Researcher: The target is a Staphylococcus exotoxin beta-grasp domain-containing protein.

Target sequence: NQPSIEYKNVTGYINFIQPSIKFMNIIDGNSVNNIALIGKDKQHYHTGVHRNLNIFYVNEDKRFEGAKYSIGGITSANDKAVDLIAEARVIKADHIGEYDYDFFPFKIDKEAMSLKEIDFKLRKYLIDNYGLYGEMSTGKITVKKKYYGKYTFELDKKLQEDRMSDVINVTDIDRIEIKVRKA

Starting binder: GLEEEDKKTQAAISKLSPEEKKEDIVVILRFIPIFIKQIANGNEGAKPLLKSVIKYLLMLLAQ

In silico complex, binder last:
Amino acid sequence: NQPSIEYKNVTGYINFIQPSIKFMNIIDGNSVNNIALIGKDKQHYHTGVHRNLNIFYVNEDKRFEGAKYSIGGITSANDKAVDLIAEARVIKADHIGEYDYDFFPFKIDKEAMSLKEIDFKLRKYLIDNYGLYGEMSTGKITVKKKYYGKYTFELDKKLQEDRMSDVINVTDIDRIEIKVRKA
Amino acid sequence: GLEEEDKKTQAAISKLSPEEKKEDIVVILRFIPIFIKQIANGNEGAKPLLKSVIKYLLMLLAQ
Repeated sequence: NQPSIEYKNVTGYINFIQPSIKFMNIIDGNSVNNIALIGKDKQHYHTGVHRNLNIFYVNEDKRFEGAKYSIGGITSANDKAVDLIAEARVIKADHIGEYDYDFFPFKIDKEAMSLKEIDFKLRKYLIDNYGLYGEMSTGKITVKKKYYGKYTFELDKKLQEDRMSDVINVTDIDRIEIKVRKA
Repeated sequence: GLEEEDKKTQAAISKLSPEEKKEDIVVILRFIPIFIKQIANGNEGAKPLLKSVIKYLLMLLAQ
């Protein structure tokens, strides 16, 4: 597991290196961290300076021309403080069926969250507390919205790069339902 | 292409007030020495980033 870095209320600079490749660049002390603009980020952010950003940063395993980069995780900074808890229900299953149920609080301190951040934080919690990718080999996360729709995350594969920049308003979240399954 | 991205960038710059351009220049100037240091330390990925930020600075100065 790669460590994550959270930047709150920061300024970034977006440029392109080649016709189809754009990066958000942010300063971190004496270095610069780069976020590749993929999916909705590519159309949403123009070249130039962008202020008031929250960024959820996780280095990808690959390098781009020797440089480390992250994908997605860019949202607007909070206007107001947020201290919300979404209840997550966890169902454990094996080849016979569902055999255990549990709940945990998923803490939310941002007005908007990327699917990158949601996916990463929930998987990390499941790895640490529910044996994901150990005793449990796979599963599914479903984030249900209050009115219509849902977001699903298949735990046997990485979140698709073009979904990492999708953003949700956290007040639209109704509940989180998770199923983890033994091999 | 590159020409289309430059036109979009130029259009965005033309919408900035003189004060906003000045503030953007200040931000941009912070990136340049960091990229130079990264290149000096062997981080080749910083070369295209430095080239791009210098190009943007020149666009800001040209109005």

Modeller: All structures and effects here are computed, and none is measured by experiment.

Researcher: Should the first trial's edit, Glu5Tyr in binder helix 1, go into affinity maturation?

Modeller: No, it is predicted to undermine binding. Glu5 lies against the target's Phe16 and forms a salt bridge with its Lys22. Tyrosine keeps Phe16 and reaches Thr47, which apparently does not make up for losing the charge pair.

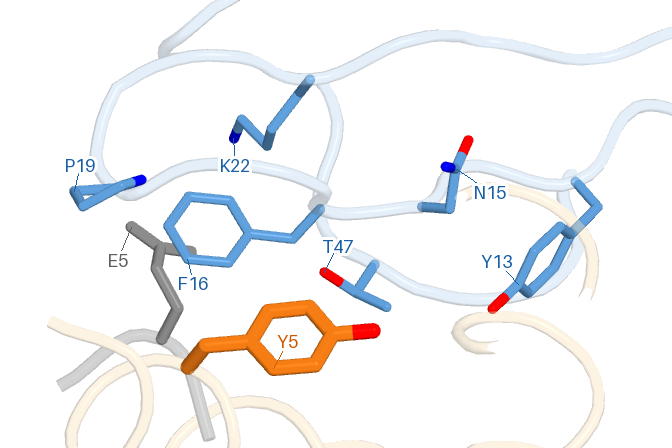
Glu5Tyr near target Tyr13, Phe16, Lys22 and Thr47, with the old side chain gray, the new one orange and target residues blue. These views use one predicted model apiece and draw its polar contacts as dashes; the text counts only contacts that most of the models share.

Researcher: Does Pro48Met, in helix 3, strengthen binding?

Modeller: No, predicted binding stays about the same. Both residues rest on the target's Ile17, and the longer methionine finds no new partner. Proline stays.

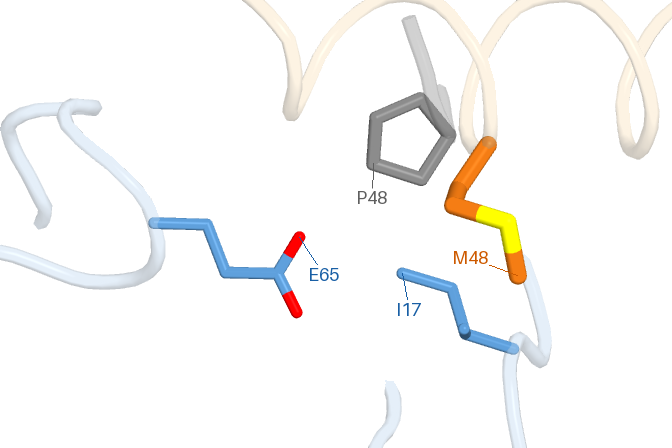
Pro48Met with target Ile17 and Glu65.

Researcher: Give a verdict on Thr9Leu in helix 1: tighter, looser or the same?

Modeller: Looser, by prediction. Leucine keeps threonine's contact with target Thr47 and adds Phe16. However, binder Leu2 loses Phe16 and Glu5 loses its salt bridge, so the extra bulk may displace its neighbours.

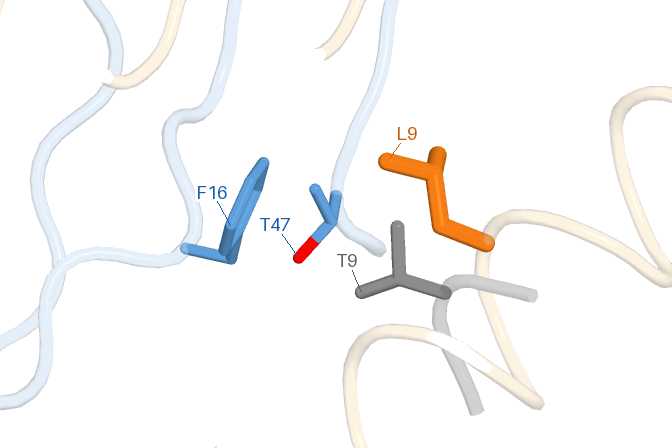
Thr9Leu with target Phe16 and Thr47.

Researcher: Does Thr9Tyr make it bind better?

Modeller: No, modelled binding is worse. Tyrosine still meets target Thr47, and binder Lys8 gains Phe16, but the same Leu2 and Glu5 contacts disappear. Both results suggest that position 9 suits a small residue.

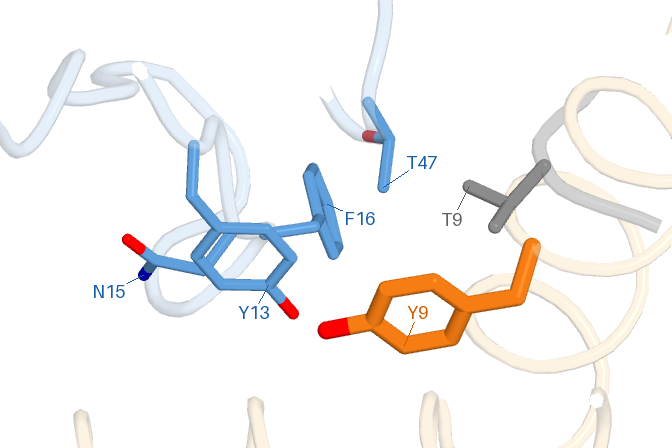
Thr9Tyr with target Tyr13, Asn15, Phe16 and Thr47.

Researcher: Is Glu5Arg worth carrying forward?

Modeller: No, it is expected to weaken binding. Arginine touches the target's Phe16 and Pro19 and hydrogen-bonds to the Gln18 backbone, but it cannot pair with the positive Lys22. Binder Leu2 also loses Phe16. As with tyrosine, the new contacts seem a poor exchange for glutamate.

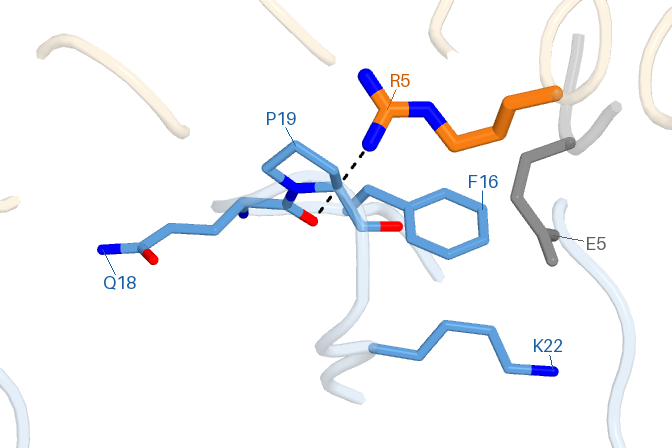
Glu5Arg with target Phe16, Gln18, Pro19 and Lys22.

Researcher: Does Leu49Phe, in helix 3, strengthen binding?

Modeller: Yes, in the prediction it does. Leucine reaches only target Ile17, while phenylalanine also meets Phe23, Asn25, Asn34 and Phe64. The ring probably fills a partly aromatic patch that leucine leaves open. The gain comes even though the binder's Glu5 salt bridge drops out. This design becomes the template for further edits.

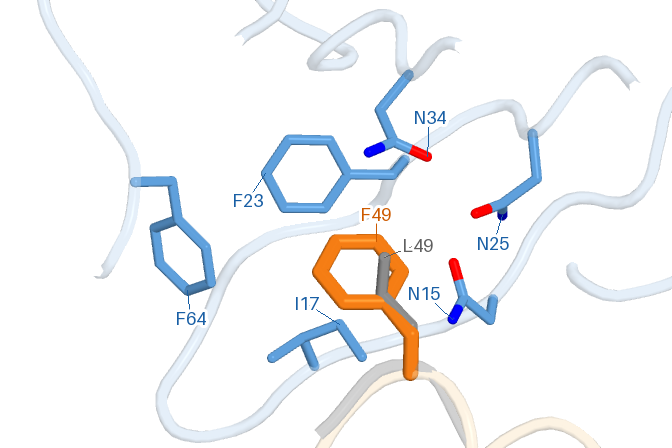
Leu49Phe with target Ile17, Phe23, Asn25, Asn34 and Phe64.

Researcher: Is Arg30Tyr, in helix 2, tighter, looser or the same?

Modeller: About the same, as computed. Arginine lies along target Ile27, which tyrosine only grazes, and the binder's Glu5 salt bridge returns. The template keeps arginine.

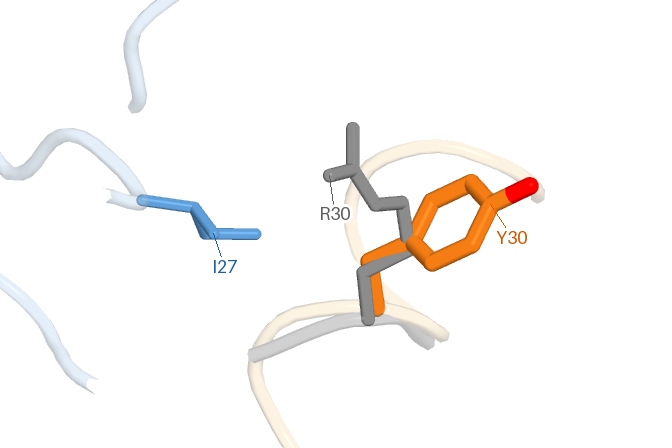
Arg30Tyr with target Ile27.

Researcher: Does Ile28Pro, also in helix 2, improve binding?

Modeller: No, predicted binding falls. Both residues contact the target's Tyr13 and Val49, so the contacts do not explain it. Proline lacks the backbone NH that a helix uses for hydrogen bonding, and may strain this one.

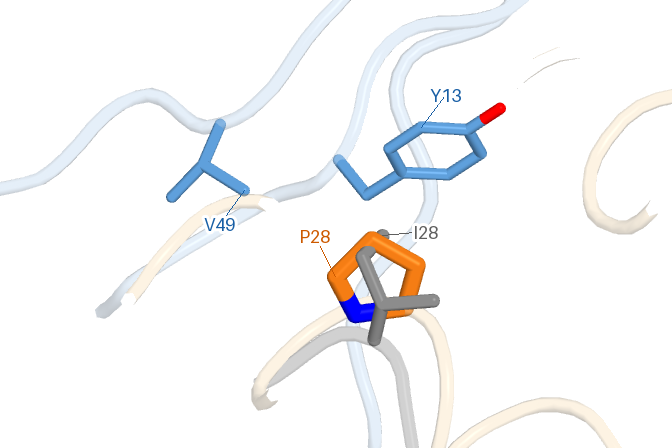
Ile28Pro with target Tyr13 and Val49.

Researcher: Should Ser52Gly, in helix 3, go forward?

Modeller: It is optional, since modelled binding seems unaffected. Glycine gives up serine's packing and hydrogen bond with target Asn15 but retains the bond from its own backbone to Tyr13. The side chain appears to add little, though the template keeps it.

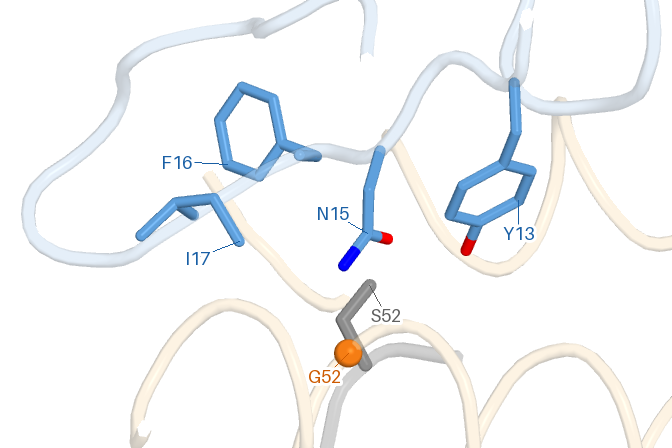
Ser52Gly with target Tyr13, Asn15, Phe16 and Ile17.

Researcher: Does Gly45Asn, in the same helix, strengthen binding?

Modeller: No, predicted binding holds about level. Glycine just brushes Glu65 in a target loop, whereas asparagine hydrogen-bonds to that residue's backbone. The binder's Glu5 salt bridge returns, but its Phe49 loses target Phe64, so the changes may cancel. Glycine stays.

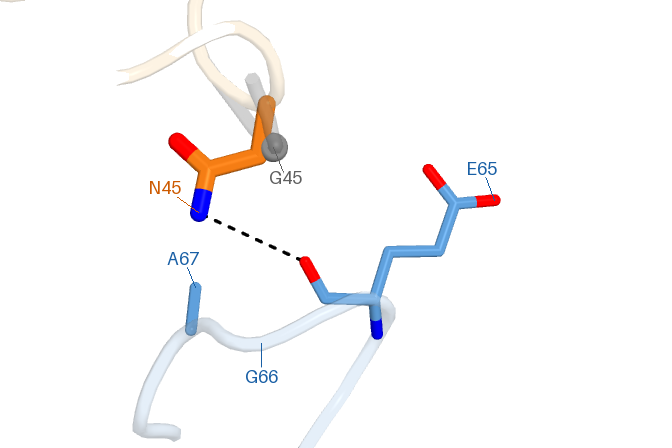
Gly45Asn with target Glu65, Gly66 and Ala67.

Researcher: What is the verdict on Phe31Tyr in helix 2?

Modeller: Tighter, by prediction. The ring still sits against the target's Tyr13, Asn25, Ile27 and Val32, though no longer Ile26. It now also hydrogen-bonds to the backbone of Tyr13 and Asn25, and the binder's Glu5 salt bridge returns. The added hydroxyl probably satisfies polar strand atoms that phenylalanine can only cover. This edit joins Leu49Phe in the template.

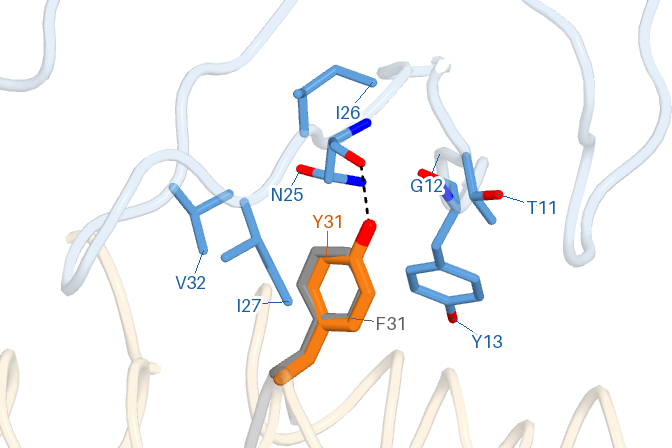
Phe31Tyr with target Tyr13, Asn25, Ile26, Ile27 and Val32.

Researcher: Does Pro18Glu, in helix 2, help it bind?

Modeller: No, computed binding is about the same. Neither residue makes lasting contact with the target, so the new charge has no evident partner there. Proline stays.

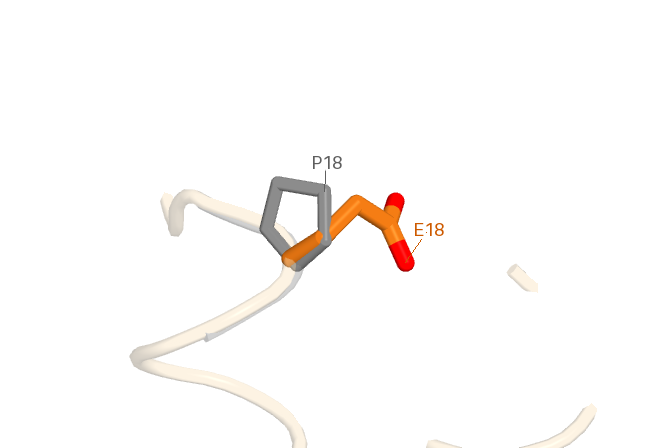
Pro18Glu, with no target residue close enough to draw.

Researcher: Should Glu23Asp, further along that helix, go into maturation?

Modeller: It is optional, with little change predicted. Glutamate hardly reaches target Arg51. With aspartate, the binder's backbone hydrogen-bonds to that arginine, but to no clear benefit. The template keeps glutamate.

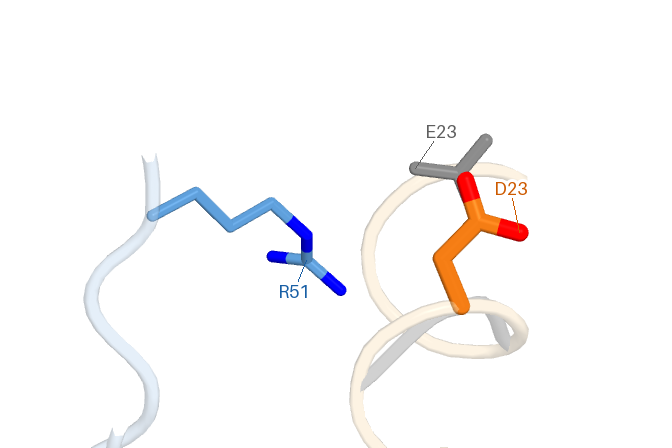
Glu23Asp with target Arg51.

Researcher: Does the neighbouring edit, Asp24Leu, strengthen binding?

Modeller: No, predicted binding gets far weaker. Leucine keeps the contact with target Val49 but cannot form aspartate's salt bridge with Arg51. The binder also loses the Glu5 salt bridge, Ala12's contact with target His46 and Val27's with target Thr11, while Ser52 gains a hydrogen bond to the target's Phe16 backbone. Such scattered changes suggest that Asp24 helps position the whole binder, so it stays.

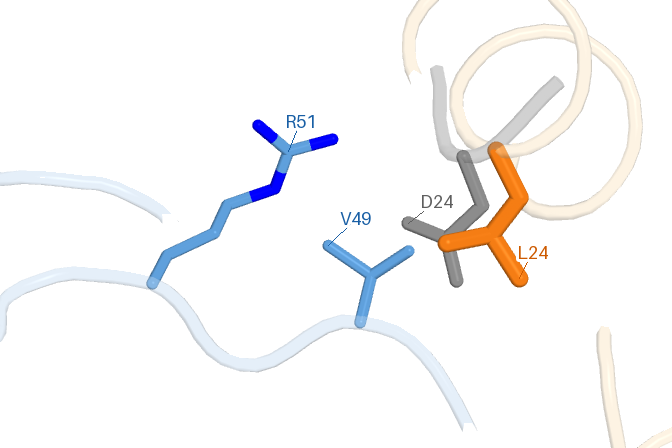
Asp24Leu with target Val49 and Arg51.

Researcher: Is Gly45Arg tighter, looser or the same?

Modeller: The same, near enough, in the model. Arginine rests on target Ala67 and forms no salt bridge with Glu65, the residue glycine skims. Together with the asparagine result, this suggests a tolerant position. Glycine remains.

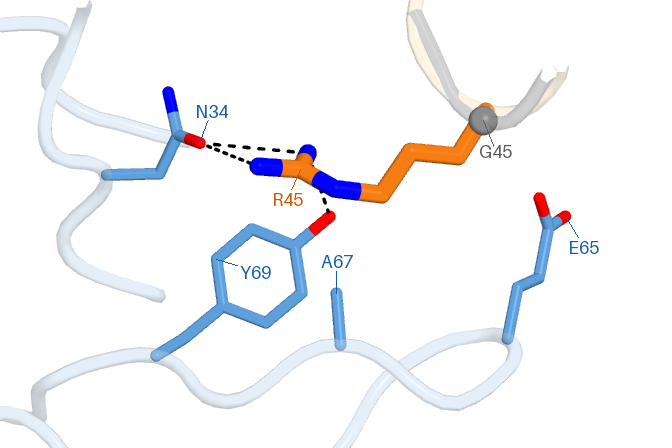
Gly45Arg with target Asn34, Glu65, Ala67 and Tyr69.

Researcher: Does Leu2Gln, at the start of helix 1, make it bind better?

Modeller: No, expected binding changes little. Glutamine preserves leucine's contacts with target Phe16 and Gln18 and adds a hydrogen bond to the latter, while binder Ile34 loses target Asn30. A bond this near the chain's end may be too exposed to help much. Leucine stays.

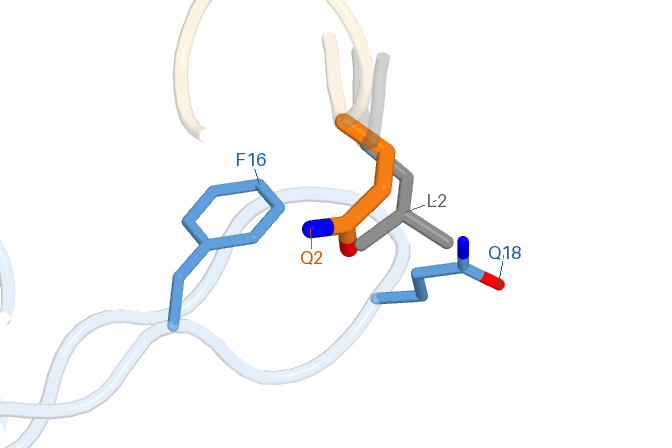
Leu2Gln with target Phe16 and Gln18.

Researcher: Which design is best overall?

Modeller: The one carrying Leu49Phe and Phe31Tyr. It is predicted to bind far better than the starting design, and its interface is modelled with confidence.

Final binder: GLEEEDKKTQAAISKLSPEEKKEDIVVILRYIPIFIKQIANGNEGAKPFLKSVIKYLLMLLAQ

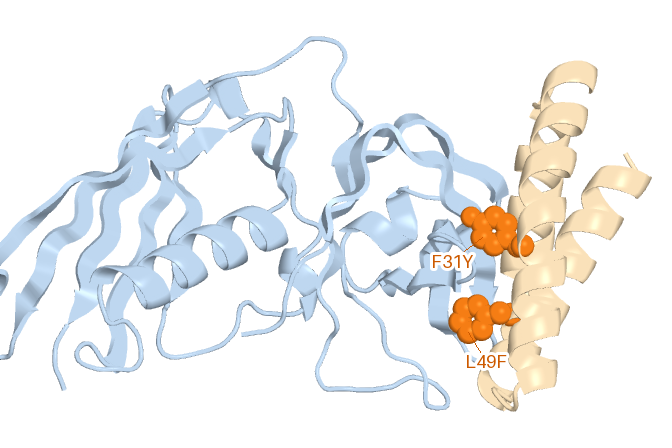
The final complex, with the target pale blue, the binder pale orange and the changed side chains as orange spheres.

Researcher: What does this target want from a binder?

Modeller: The predictions favor aromatic residues that make the most of the target's strand surface: phenylalanine at binder position 49, reaching the patch around Ile17, Phe23 and Phe64, and tyrosine at 31, combining packing with backbone hydrogen bonds. Binder Val27, Ile28, Ile34, Phe35, Val53 and Tyr56 supply the surrounding hydrophobic contacts, though of these only Ile28 is tested.

They also favor acidic residues facing the target's positive charges, above all Asp24 opposite Arg51. Glu5 opposite Lys22 is preferred too, although its salt bridge comes and goes. Binder positions 2, 18, 23, 30, 45, 48 and 52 tolerate the edits tried without clear gain. The changes to avoid, by prediction, are removing either of those acidic residues, adding bulk at position 9 and putting proline at 28.